# Side-chain requirements of a nanobody against a bacterial GAF domain-containing protein

The surface that the binder covers on this bacterial GAF domain-containing protein is built from helices near either end of the target chain and a neighbouring loop. Much of it is nonpolar, with charged side chains along its edge. The binder is a nanobody of 121 residues. Both chains are numbered sequentially, so no antibody numbering scheme applies. All structures and binding outcomes here come from computation, and none has been measured.

Target sequence: MVLDAIRGVLESMEPRRVKAERVADLIRRSCGYRWVGLYDVDRDKIAIIGWSGPGAPAYLRFPASKGLSGSAVRTRTTVVVNDVTADPRYLTAFGSTRSEMIVPVLDPATGSAIGTIDVESEHVNAFKDEDRALVEQCALVSAPLFIGRVVG

Starting design: QVQLVETGGGLVQPGGSLRLSCAASGFTSGIIFTGWARQVPGKGLEWVSYIFKSGYAVYQDSVKGRFTISRDNAKSTVYLQMNSLKPEDTAVYYCATLLFDSKTKRLSVSWGQGTQVTVSS

Predicted starting complex, target first:
């Protein structure tokens, strides 16, 4: 269901930022997450495209080597932190966040990380194997949103 | 399970045109989108274009306006019309599809074997 809804958003005539905001909102509402963000990954930088939740993250752009997002990008694997207060890599976006999941968006052609889907919760241990599997599938369907530009 | 077969590659002069075809066979009802990636000599693999079942298409900026992706649902075939070809378009072109299997609830990516496009005087 959520995968079909994401596909429908990607096929719309909306601007890319609006598509990213709507995809983030679909993911957030499907599982009751506090905050979801979609980020571009450009060789050196990670930058927000759109989000859904109470407000903008504290860091709109940051180095691709930094934080939990940097770890997900380098390893091309999902990073789950069950309690962010115990992890020094966490870049504080919201003071109420207790757990975070960062899912890399992988280019289906190359396997390279071209984006991330960042999910945050106010509850520790919020992300189970089922959450990881679902958001990883959302990332696969969403890949065309992240590919379609040459950064000039 | 889906098998993809590409055709239509070849040698062409700069400014020329080619039309690539990607014929899908097997269980094609689960296809979400189909696209083209290319392996450029001395560089990595890069995507080129994707098309959804609805016909909505996405293009890499460097090919936009020159390449057109299209689909024929009755033939389960996706086409890439490549116009105004440049030497930098020389590559092996691969067809790829994202497939949802409703029985297993799994997504998978299927690849063709590739077709060579050479743009040279």
């Amino acid at each position: 269901m959520v995968l079909d809804a994401i596909r429908g958003v990607l096929e719309s005539m909306e601007p890319r930022r609006v598509k990213a905001e709507r995809v983030a909102d679909l993911i957030r509402r499907s599982c009751g997450y506090r905050w979801v963000g979609l980020y571009d990954v450009d060789r050196d930088k990670i930058a927000i495209i759109g989000w859904s939740g109470p407000g903008a993250p504290a860091y709109l752009r940051f180095p691709a080597s930094k934080g939990l997002s940097g770890s997900a990008v380098r390893t091309r694997t999902t990073v789950v932190v069950n309690d962010v207060t115990a992890d020094p890599r966490y870049l504080t976006a919201f003071g109420s966040t207790r757990s975070e999941m960062i899912v890399p968006v992988l280019d289906p052609a190359t396997g390279s990380a071209i984006g991330t889907i960042d999910v945050e919760s106010e509850h520790v241990n919020a992300f189970k194997d089922e959450d990881r599997a679902l958001v990883e599938q959302c990332a696969l369907v969403s890949a065309p949103l992240f590919i379609g530009r040459v950064v000039g | 399970q889906v098998q993809l077969v590409e055709t239509g590659g070849g040698l062409v002069q700069p400014g020329g045109s080619l039309r690539l075809s990607c014929a899908a066979s097997g269980f094609t009802s689960g296809i979400i989108f189909t696209g083209w990636a290319r392996q450029v000599p001395g560089k990595g693999l890069e995507w080129v274009s994707y098309i959804f079942k609805s016909g909505y298409a996405v293009y890499q900026d460097s090919v936009k306006g020159r390449f057109t992706i299209s689909r024929d649902n009755a033939k389960s075939t996706v086409y890439l019309q490549m116009n105004s070809l440049k030497p930098e378009d020389t590559a092996v072109y691969y067809c790829a599809t994202l497939l949802f299997d409703s029985k297993t609830k799994r997504l998978s990516v299927s690849w063709g074997q590739g077709t060579q496009v050479t743009v040279s005087s």

In the starting model, the binder's CDR2 loop spans the target's Arg7, Leu10 and Glu11 and reaches Pro144. CDR1 also meets Pro144, while CDR3 covers Leu3, Leu140 and Val141. Framework residues lie against Ile147 and the loop around Pro108. Each trial edits the binder and is compared with the best design so far.

## Phenylalanine 52 to leucine

Changing phenylalanine 52 to leucine in CDR2 makes predicted affinity fall sharply. The original ring lies against the target's Arg7, Leu10, Glu11 and Pro144, bridging two separate stretches of the chain. With leucine, the model finds no reliable placement for the binder. Leucine is still hydrophobic, so the size and flat face of the ring probably matter.

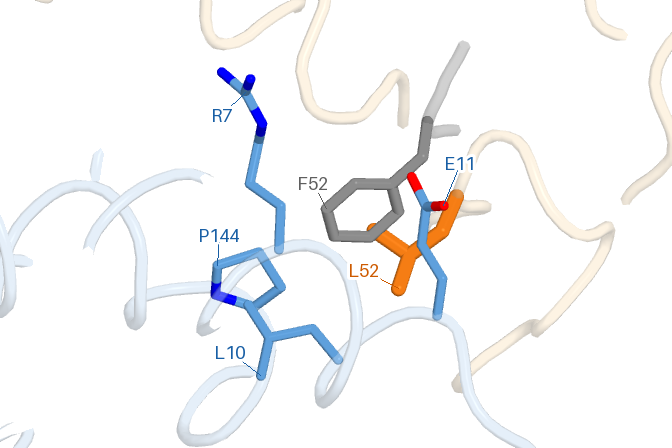
Phenylalanine 52 to leucine beside target Arg7, Leu10, Glu11 and Pro144, with the old side chain gray, the new one orange and target residues blue. Dashes in these pictures mark polar contacts in a single prediction; the description keeps to bonds found in a majority of the models.

## Phenylalanine 52 to leucine and tyrosine 56 to arginine

Combining phenylalanine 52 to leucine with tyrosine 56 to arginine is predicted to be strongly deleterious. Tyr56, also in CDR2, rests on the target's Leu10, Glu11 and Met13 and hydrogen-bonds to Lys19. Arginine could pair with Glu11 but might be repelled by Lys19, and no dependable complex emerges. Since the leucine edit does this alone, the trial shows only that arginine fails to compensate.

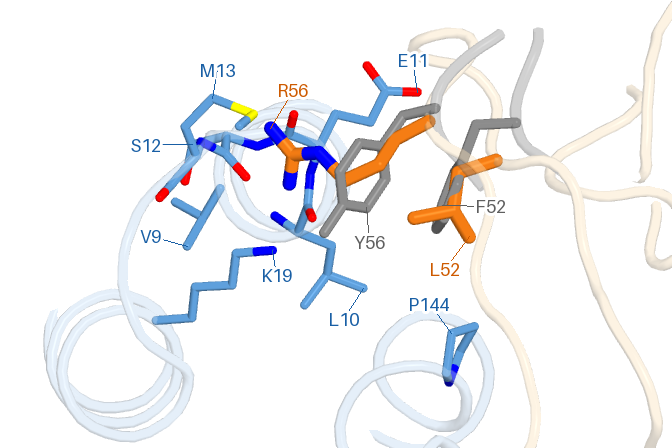
Phenylalanine 52 to leucine and tyrosine 56 to arginine, overlaid on the earlier pose near target Leu10, Glu11, Met13, Lys19 and Pro144.

## Serine 54 to arginine and tyrosine 56 to tryptophan

With serine 54 to arginine and tyrosine 56 to tryptophan, the nanobody is far less likely to bind, by the model. These CDR2 edits remove the hydroxyls that bond to the target's Glu11 and Lys19, respectively, and the binder's position becomes uncertain. Both new side chains are bulkier and may crowd the site, though their effects cannot be separated.

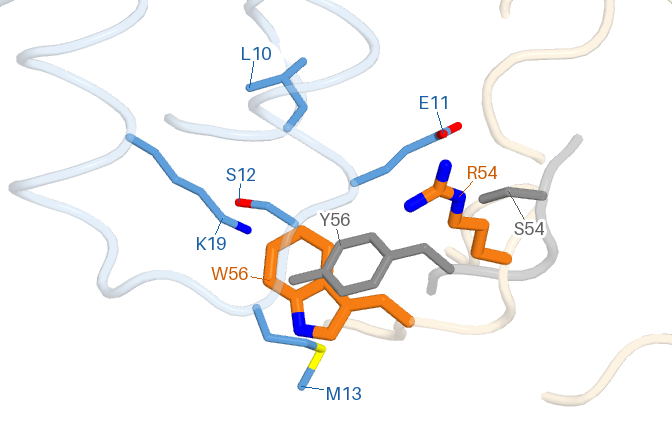
Serine 54 to arginine and tyrosine 56 to tryptophan near target Leu10, Glu11, Met13 and Lys19.

## Leucine 107 to methionine

Leucine 107 to methionine, in CDR3, is predicted to strengthen binding. The leucine sits against the target's Gln137, Leu140 and Val141. Methionine keeps Leu140 and Val141 and exchanges Gln137 for Leu3, suggesting that a longer, flexible side chain fits this nonpolar patch more comfortably.

Elsewhere, the binder's Phe33 gains contact with target Pro108 and its Tyr50 hydrogen-bonds to target Asp107, while its Leu45 leaves target Ala109. These shifts may also contribute. The variant becomes the best design so far, and Met107 is carried forward.

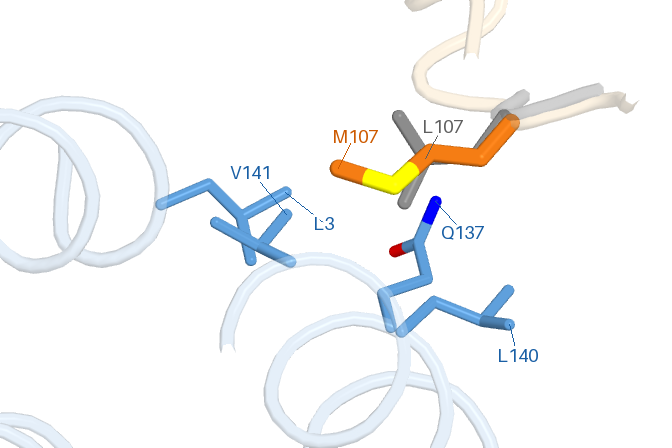
Leucine 107 to methionine among target Leu3, Gln137, Leu140 and Val141.

## Tyrosine 59 to phenylalanine

Predicted affinity falls when tyrosine 59 is changed to phenylalanine. This CDR2 residue only grazes the target's Gly148 and Arg149, and without its hydroxyl it brushes Gly148 alone. The binder's Phe33 and Tyr50 lose their newly gained contacts, with Trp47 engaging target Asp107 and Pro108 instead. The local contacts are too faint to explain the decline.

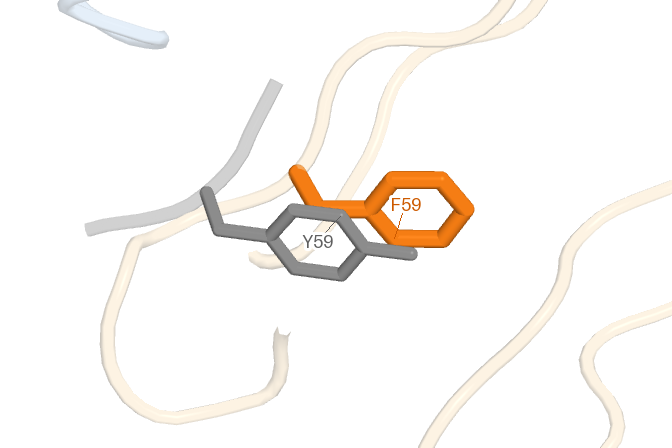
Tyrosine 59 to phenylalanine, with no target residue close enough to be drawn.

## Tyrosine 56 to phenylalanine

Tyrosine 56 to phenylalanine is predicted to weaken binding. The ring stays against the target's Glu11 and Met13, but the hydrogen bond to Lys19 and a contact with Val150 disappear. The binder's Phe33, Tyr50 and Met107 also lose contacts, although Tyr50 finds the backbone of target Pro144. Because the edit removes only a hydroxyl, the bond to Lys19 probably helps hold this edge of the interface.

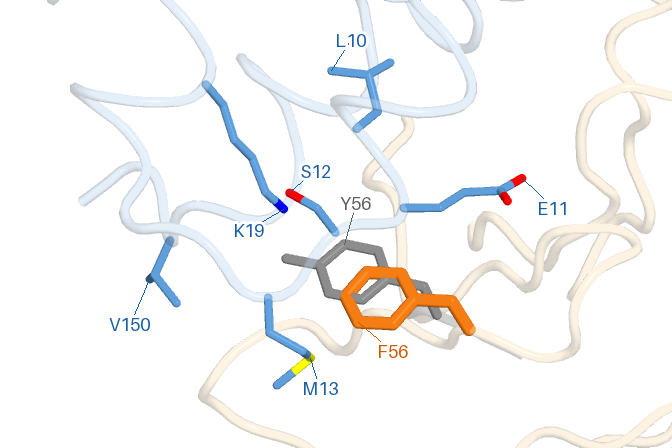
Tyrosine 56 to phenylalanine beside target Glu11, Met13, Lys19 and Val150.

## Serine 54 to aspartate

Serine 54 to aspartate brings a steep drop in predicted affinity. In the best design so far, the serine makes only marginal contact with the target's Glu11, yet the variant has no well-defined binding mode. Repulsion between neighbouring carboxylates is a plausible contributor, as is aspartate's extra bulk.

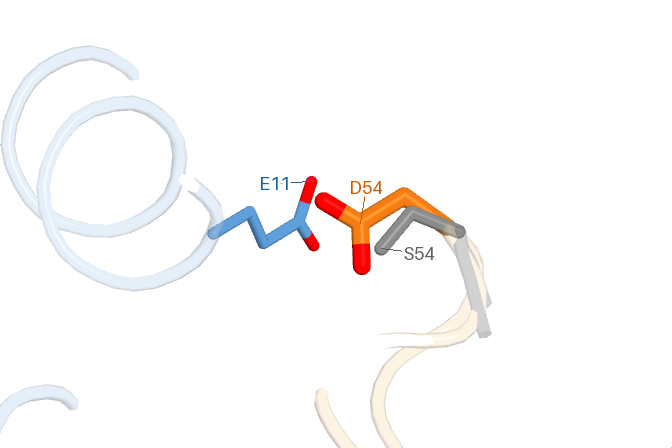
Serine 54 to aspartate, overlaid on the earlier pose next to target Glu11.

## Serine 54 to tyrosine

The edit of serine 54 to tyrosine is predicted to be highly deleterious. Tyrosine offers the target's Glu11 an uncharged hydroxyl, as serine does, but the model cannot place the binder with confidence. Charge alone therefore cannot account for this position. Every replacement tried is larger than serine, which suggests limited room or a CDR2 turn that needs a small residue.

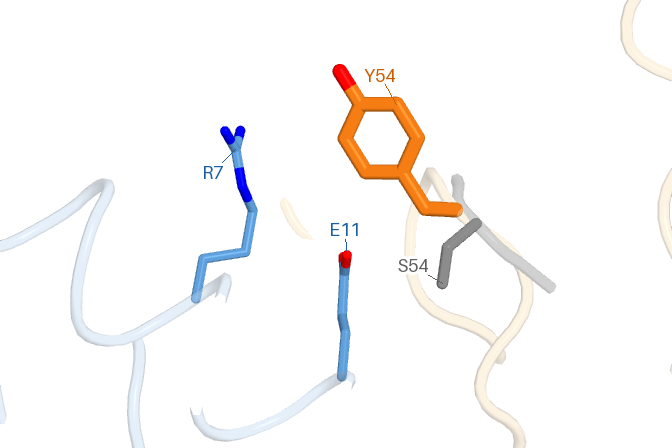
Serine 54 to tyrosine, overlaid on the earlier pose near target Arg7 and Glu11.

## Phenylalanine 100 to proline

After phenylalanine 100 is changed to proline, the binder is less likely to bind, by the model. The CDR3 ring covers the target's Met1 and Leu3, whereas proline makes no consistent contact. Among other shifts, the backbone hydrogen bond to target Gln137 passes from the binder's Lys105 to Met107. The edit probably both uncovers a nonpolar patch and reshapes the loop.

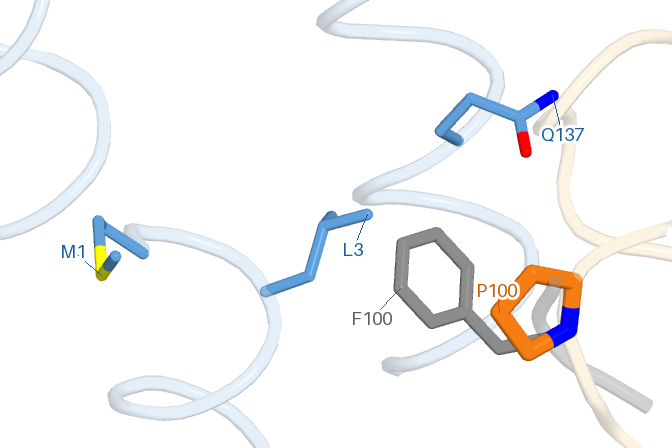
Phenylalanine 100 to proline near target Met1, Leu3 and Gln137.

## Valine 58 to asparagine

Valine 58 to asparagine, in CDR2, is predicted to weaken binding greatly. Valine lies against the target's Gly148, which asparagine hardly reaches. The binder's Trp47 replaces Tyr50 as the partner of target Asp107, and its Phe33 leaves target Pro108. A polar amide may be ill suited to this spot, but these modest changes do not fully explain so large an effect.

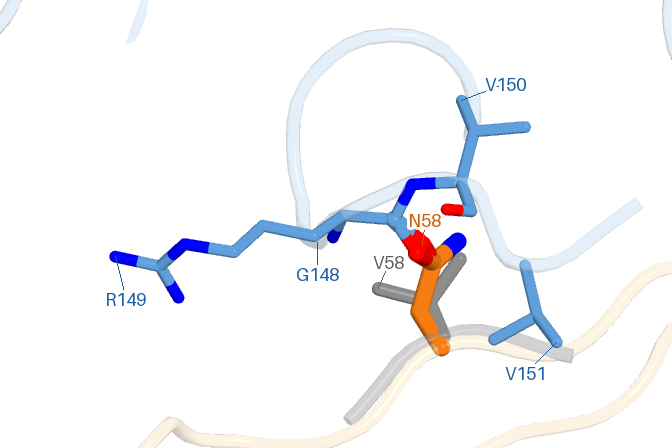
Valine 58 to asparagine near target Gly148, Arg149 and Val150, with the old binder overlaid on the new pose.

## Phenylalanine 33 to tyrosine

With phenylalanine 33 changed to tyrosine, predicted affinity rises. This CDR1 ring already contacts the target's Pro108 and Pro144. Tyrosine keeps both, adds Val141 and hydrogen-bonds to the backbone of Leu140. Even a nonpolar helical surface presents backbone carbonyls, and the added hydroxyl appears to use one without disturbing the ring's fit. Tyr33 joins Met107 in the best design so far.

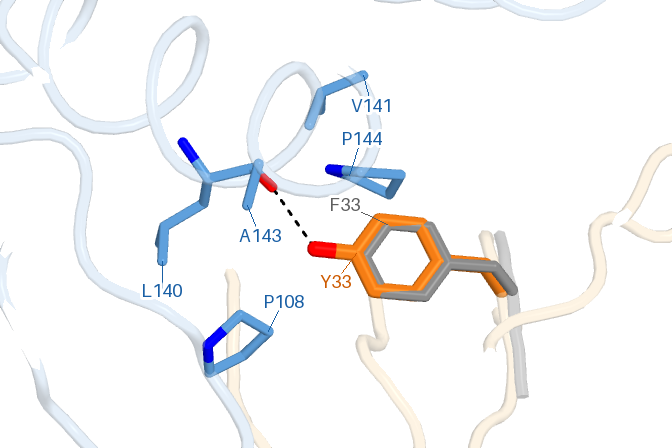
Phenylalanine 33 to tyrosine among target Pro108, Leu140, Val141 and Pro144.

## Lysine 53 to histidine

Lysine 53 to histidine, in CDR2, is predicted to be deleterious. The lysine just reaches the target's Glu11, while histidine has no lasting contact, and nothing else changes at the interface. The shorter, mostly neutral side chain may forfeit a loose electrostatic attraction to the glutamate.

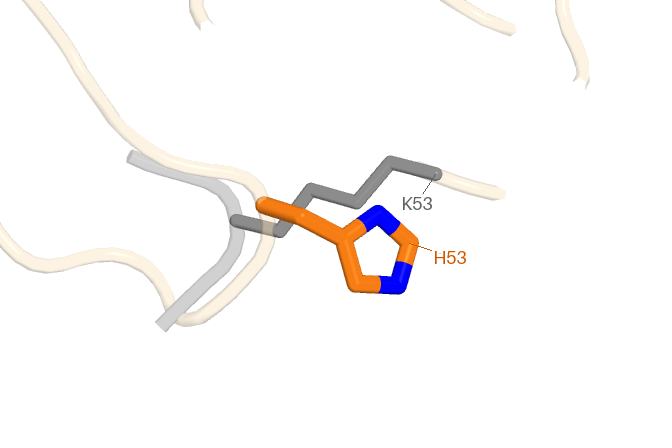
Lysine 53 to histidine, with no target residue near enough to appear.

## Tyrosine 33 to alanine and lysine 105 to glutamate

Together, tyrosine 33 to alanine and lysine 105 to glutamate make binding much less likely, by the model. Alanine removes the ring and hydroxyl that engage the target's Pro108, Leu140, Val141 and Pro144. Lys105 in CDR3 bonds to target Gln137 through its backbone, which glutamate could in principle still do. No trustworthy complex is obtained, and this trial alone cannot apportion the loss.

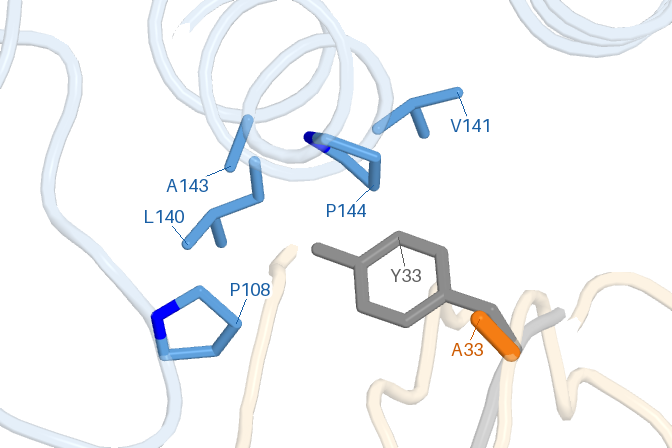
Tyrosine 33 to alanine, overlaid on the earlier pose near target Pro108, Leu140, Val141 and Pro144.

## Phenylalanine 100 to threonine

Predicted affinity falls heavily with phenylalanine 100 to threonine. The ring that covers the target's Leu3 gives way to a small polar side chain, and the model no longer settles on a binding mode. As with proline, the lost aromatic surface is a likely cause, although the contacts do not show why threonine costs more.

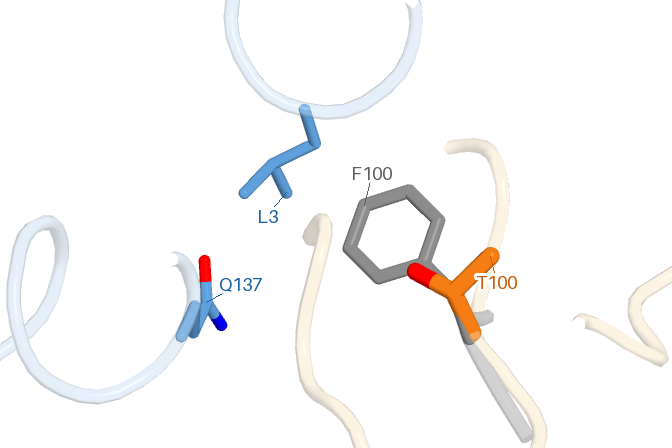
Phenylalanine 100 to threonine, overlaid on the earlier pose near target Leu3 and Gln137.

## Valine 109 to isoleucine

Valine 109 to isoleucine, in CDR3, is predicted to be neutral. Either side chain rests on the target's Pro108. The binder's Leu45 regains target Ala109, while its Tyr33, Tyr50 and Phe100 lose contact with target Pro108, Asp107 and Leu3, respectively. The extra carbon seems to be tolerated without benefit, and valine stays.

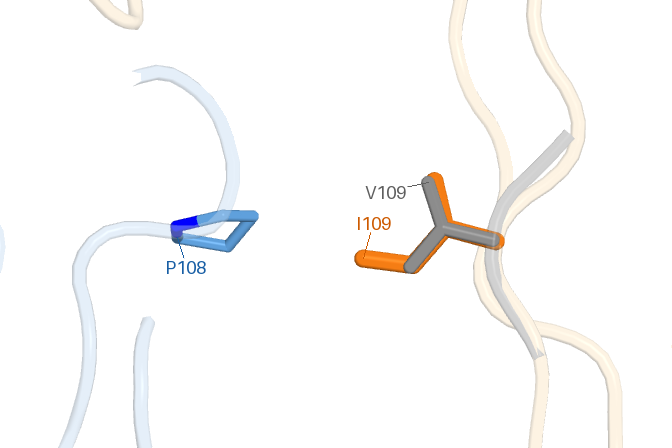
Valine 109 to isoleucine beside target Pro108.

## Tyrosine 33 to alanine

On its own, tyrosine 33 to alanine is predicted to weaken binding severely. A methyl group cannot span the target's Pro108 and Pro144 or bond to the Leu140 backbone, and the binder has no reliable position. This edit is thus sufficient to explain the earlier paired result, leaving the effect of glutamate at binder position 105 unknown.

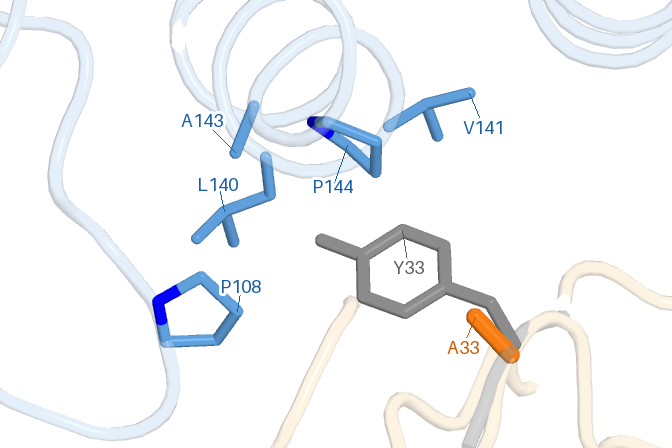
Tyrosine 33 to alanine, overlaid on the earlier pose among target Pro108, Leu140, Val141 and Pro144.

## Phenylalanine 100 to tyrosine and arginine 106 to aspartate

The CDR3 pair of phenylalanine 100 to tyrosine and arginine 106 to aspartate is predicted to be beneficial. Tyrosine preserves the aromatic contact with the target's Leu3, and aspartate, like arginine, only skims Gln137. The binder's Met107 loses contact with Leu3. No new contact explains the gain, and neither edit is tested alone, so neither can be credited. Both are carried forward.

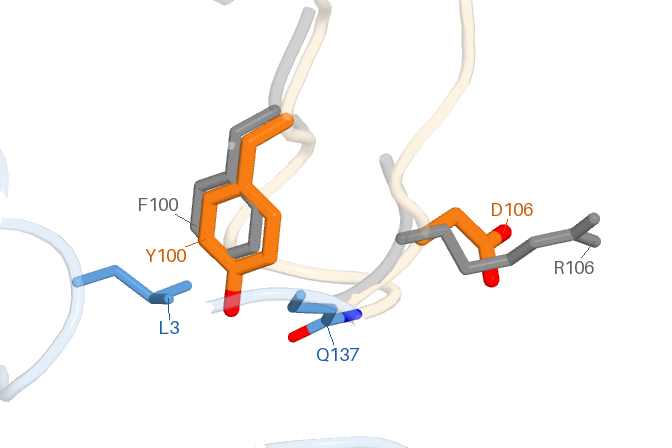
Phenylalanine 100 to tyrosine and arginine 106 to aspartate near target Leu3 and Gln137.

## The resulting design

The best design overall carries Tyr33, Tyr100, Asp106 and Met107. Its interface is modelled with confidence, and its predicted binding is much stronger than that of the starting design.

Final design: QVQLVETGGGLVQPGGSLRLSCAASGFTSGIIYTGWARQVPGKGLEWVSYIFKSGYAVYQDSVKGRFTISRDNAKSTVYLQMNSLKPEDTAVYYCATLLYDSKTKDMSVSWGQGTQVTVSS

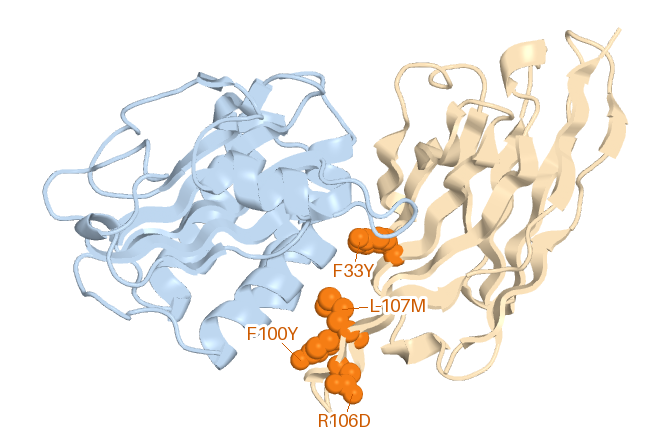
The whole final complex, with the target pale blue, the binder pale orange and side chains that differ from the start as orange spheres.

## What the target asks of a binder

The predictions favor aromatic rings at binder positions 33, 52, 56 and 100. Tyr33 covers the target's Pro108, Val141 and Pro144 and bonds to the Leu140 backbone. Phe52 links target Arg7, Leu10 and Glu11 with Pro144, Tyr56 offers its hydroxyl to target Lys19, and phenylalanine or tyrosine at position 100 covers target Leu3. Tyr50 and Leu98 also contribute contacts but are untested.

Around these rings, the model prefers a flexible methionine at binder position 107 over target Leu140 and Val141, and a small, neutral serine at 54 with lysine at 53 near target Glu11. It also favors keeping Val58 and Tyr59, and accepts valine or isoleucine at 109. The changes to avoid, by these predictions, are replacing the rings with smaller side chains, removing the hydroxyl at 56, placing bulk or negative charge at 54, and introducing a polar amide at 58.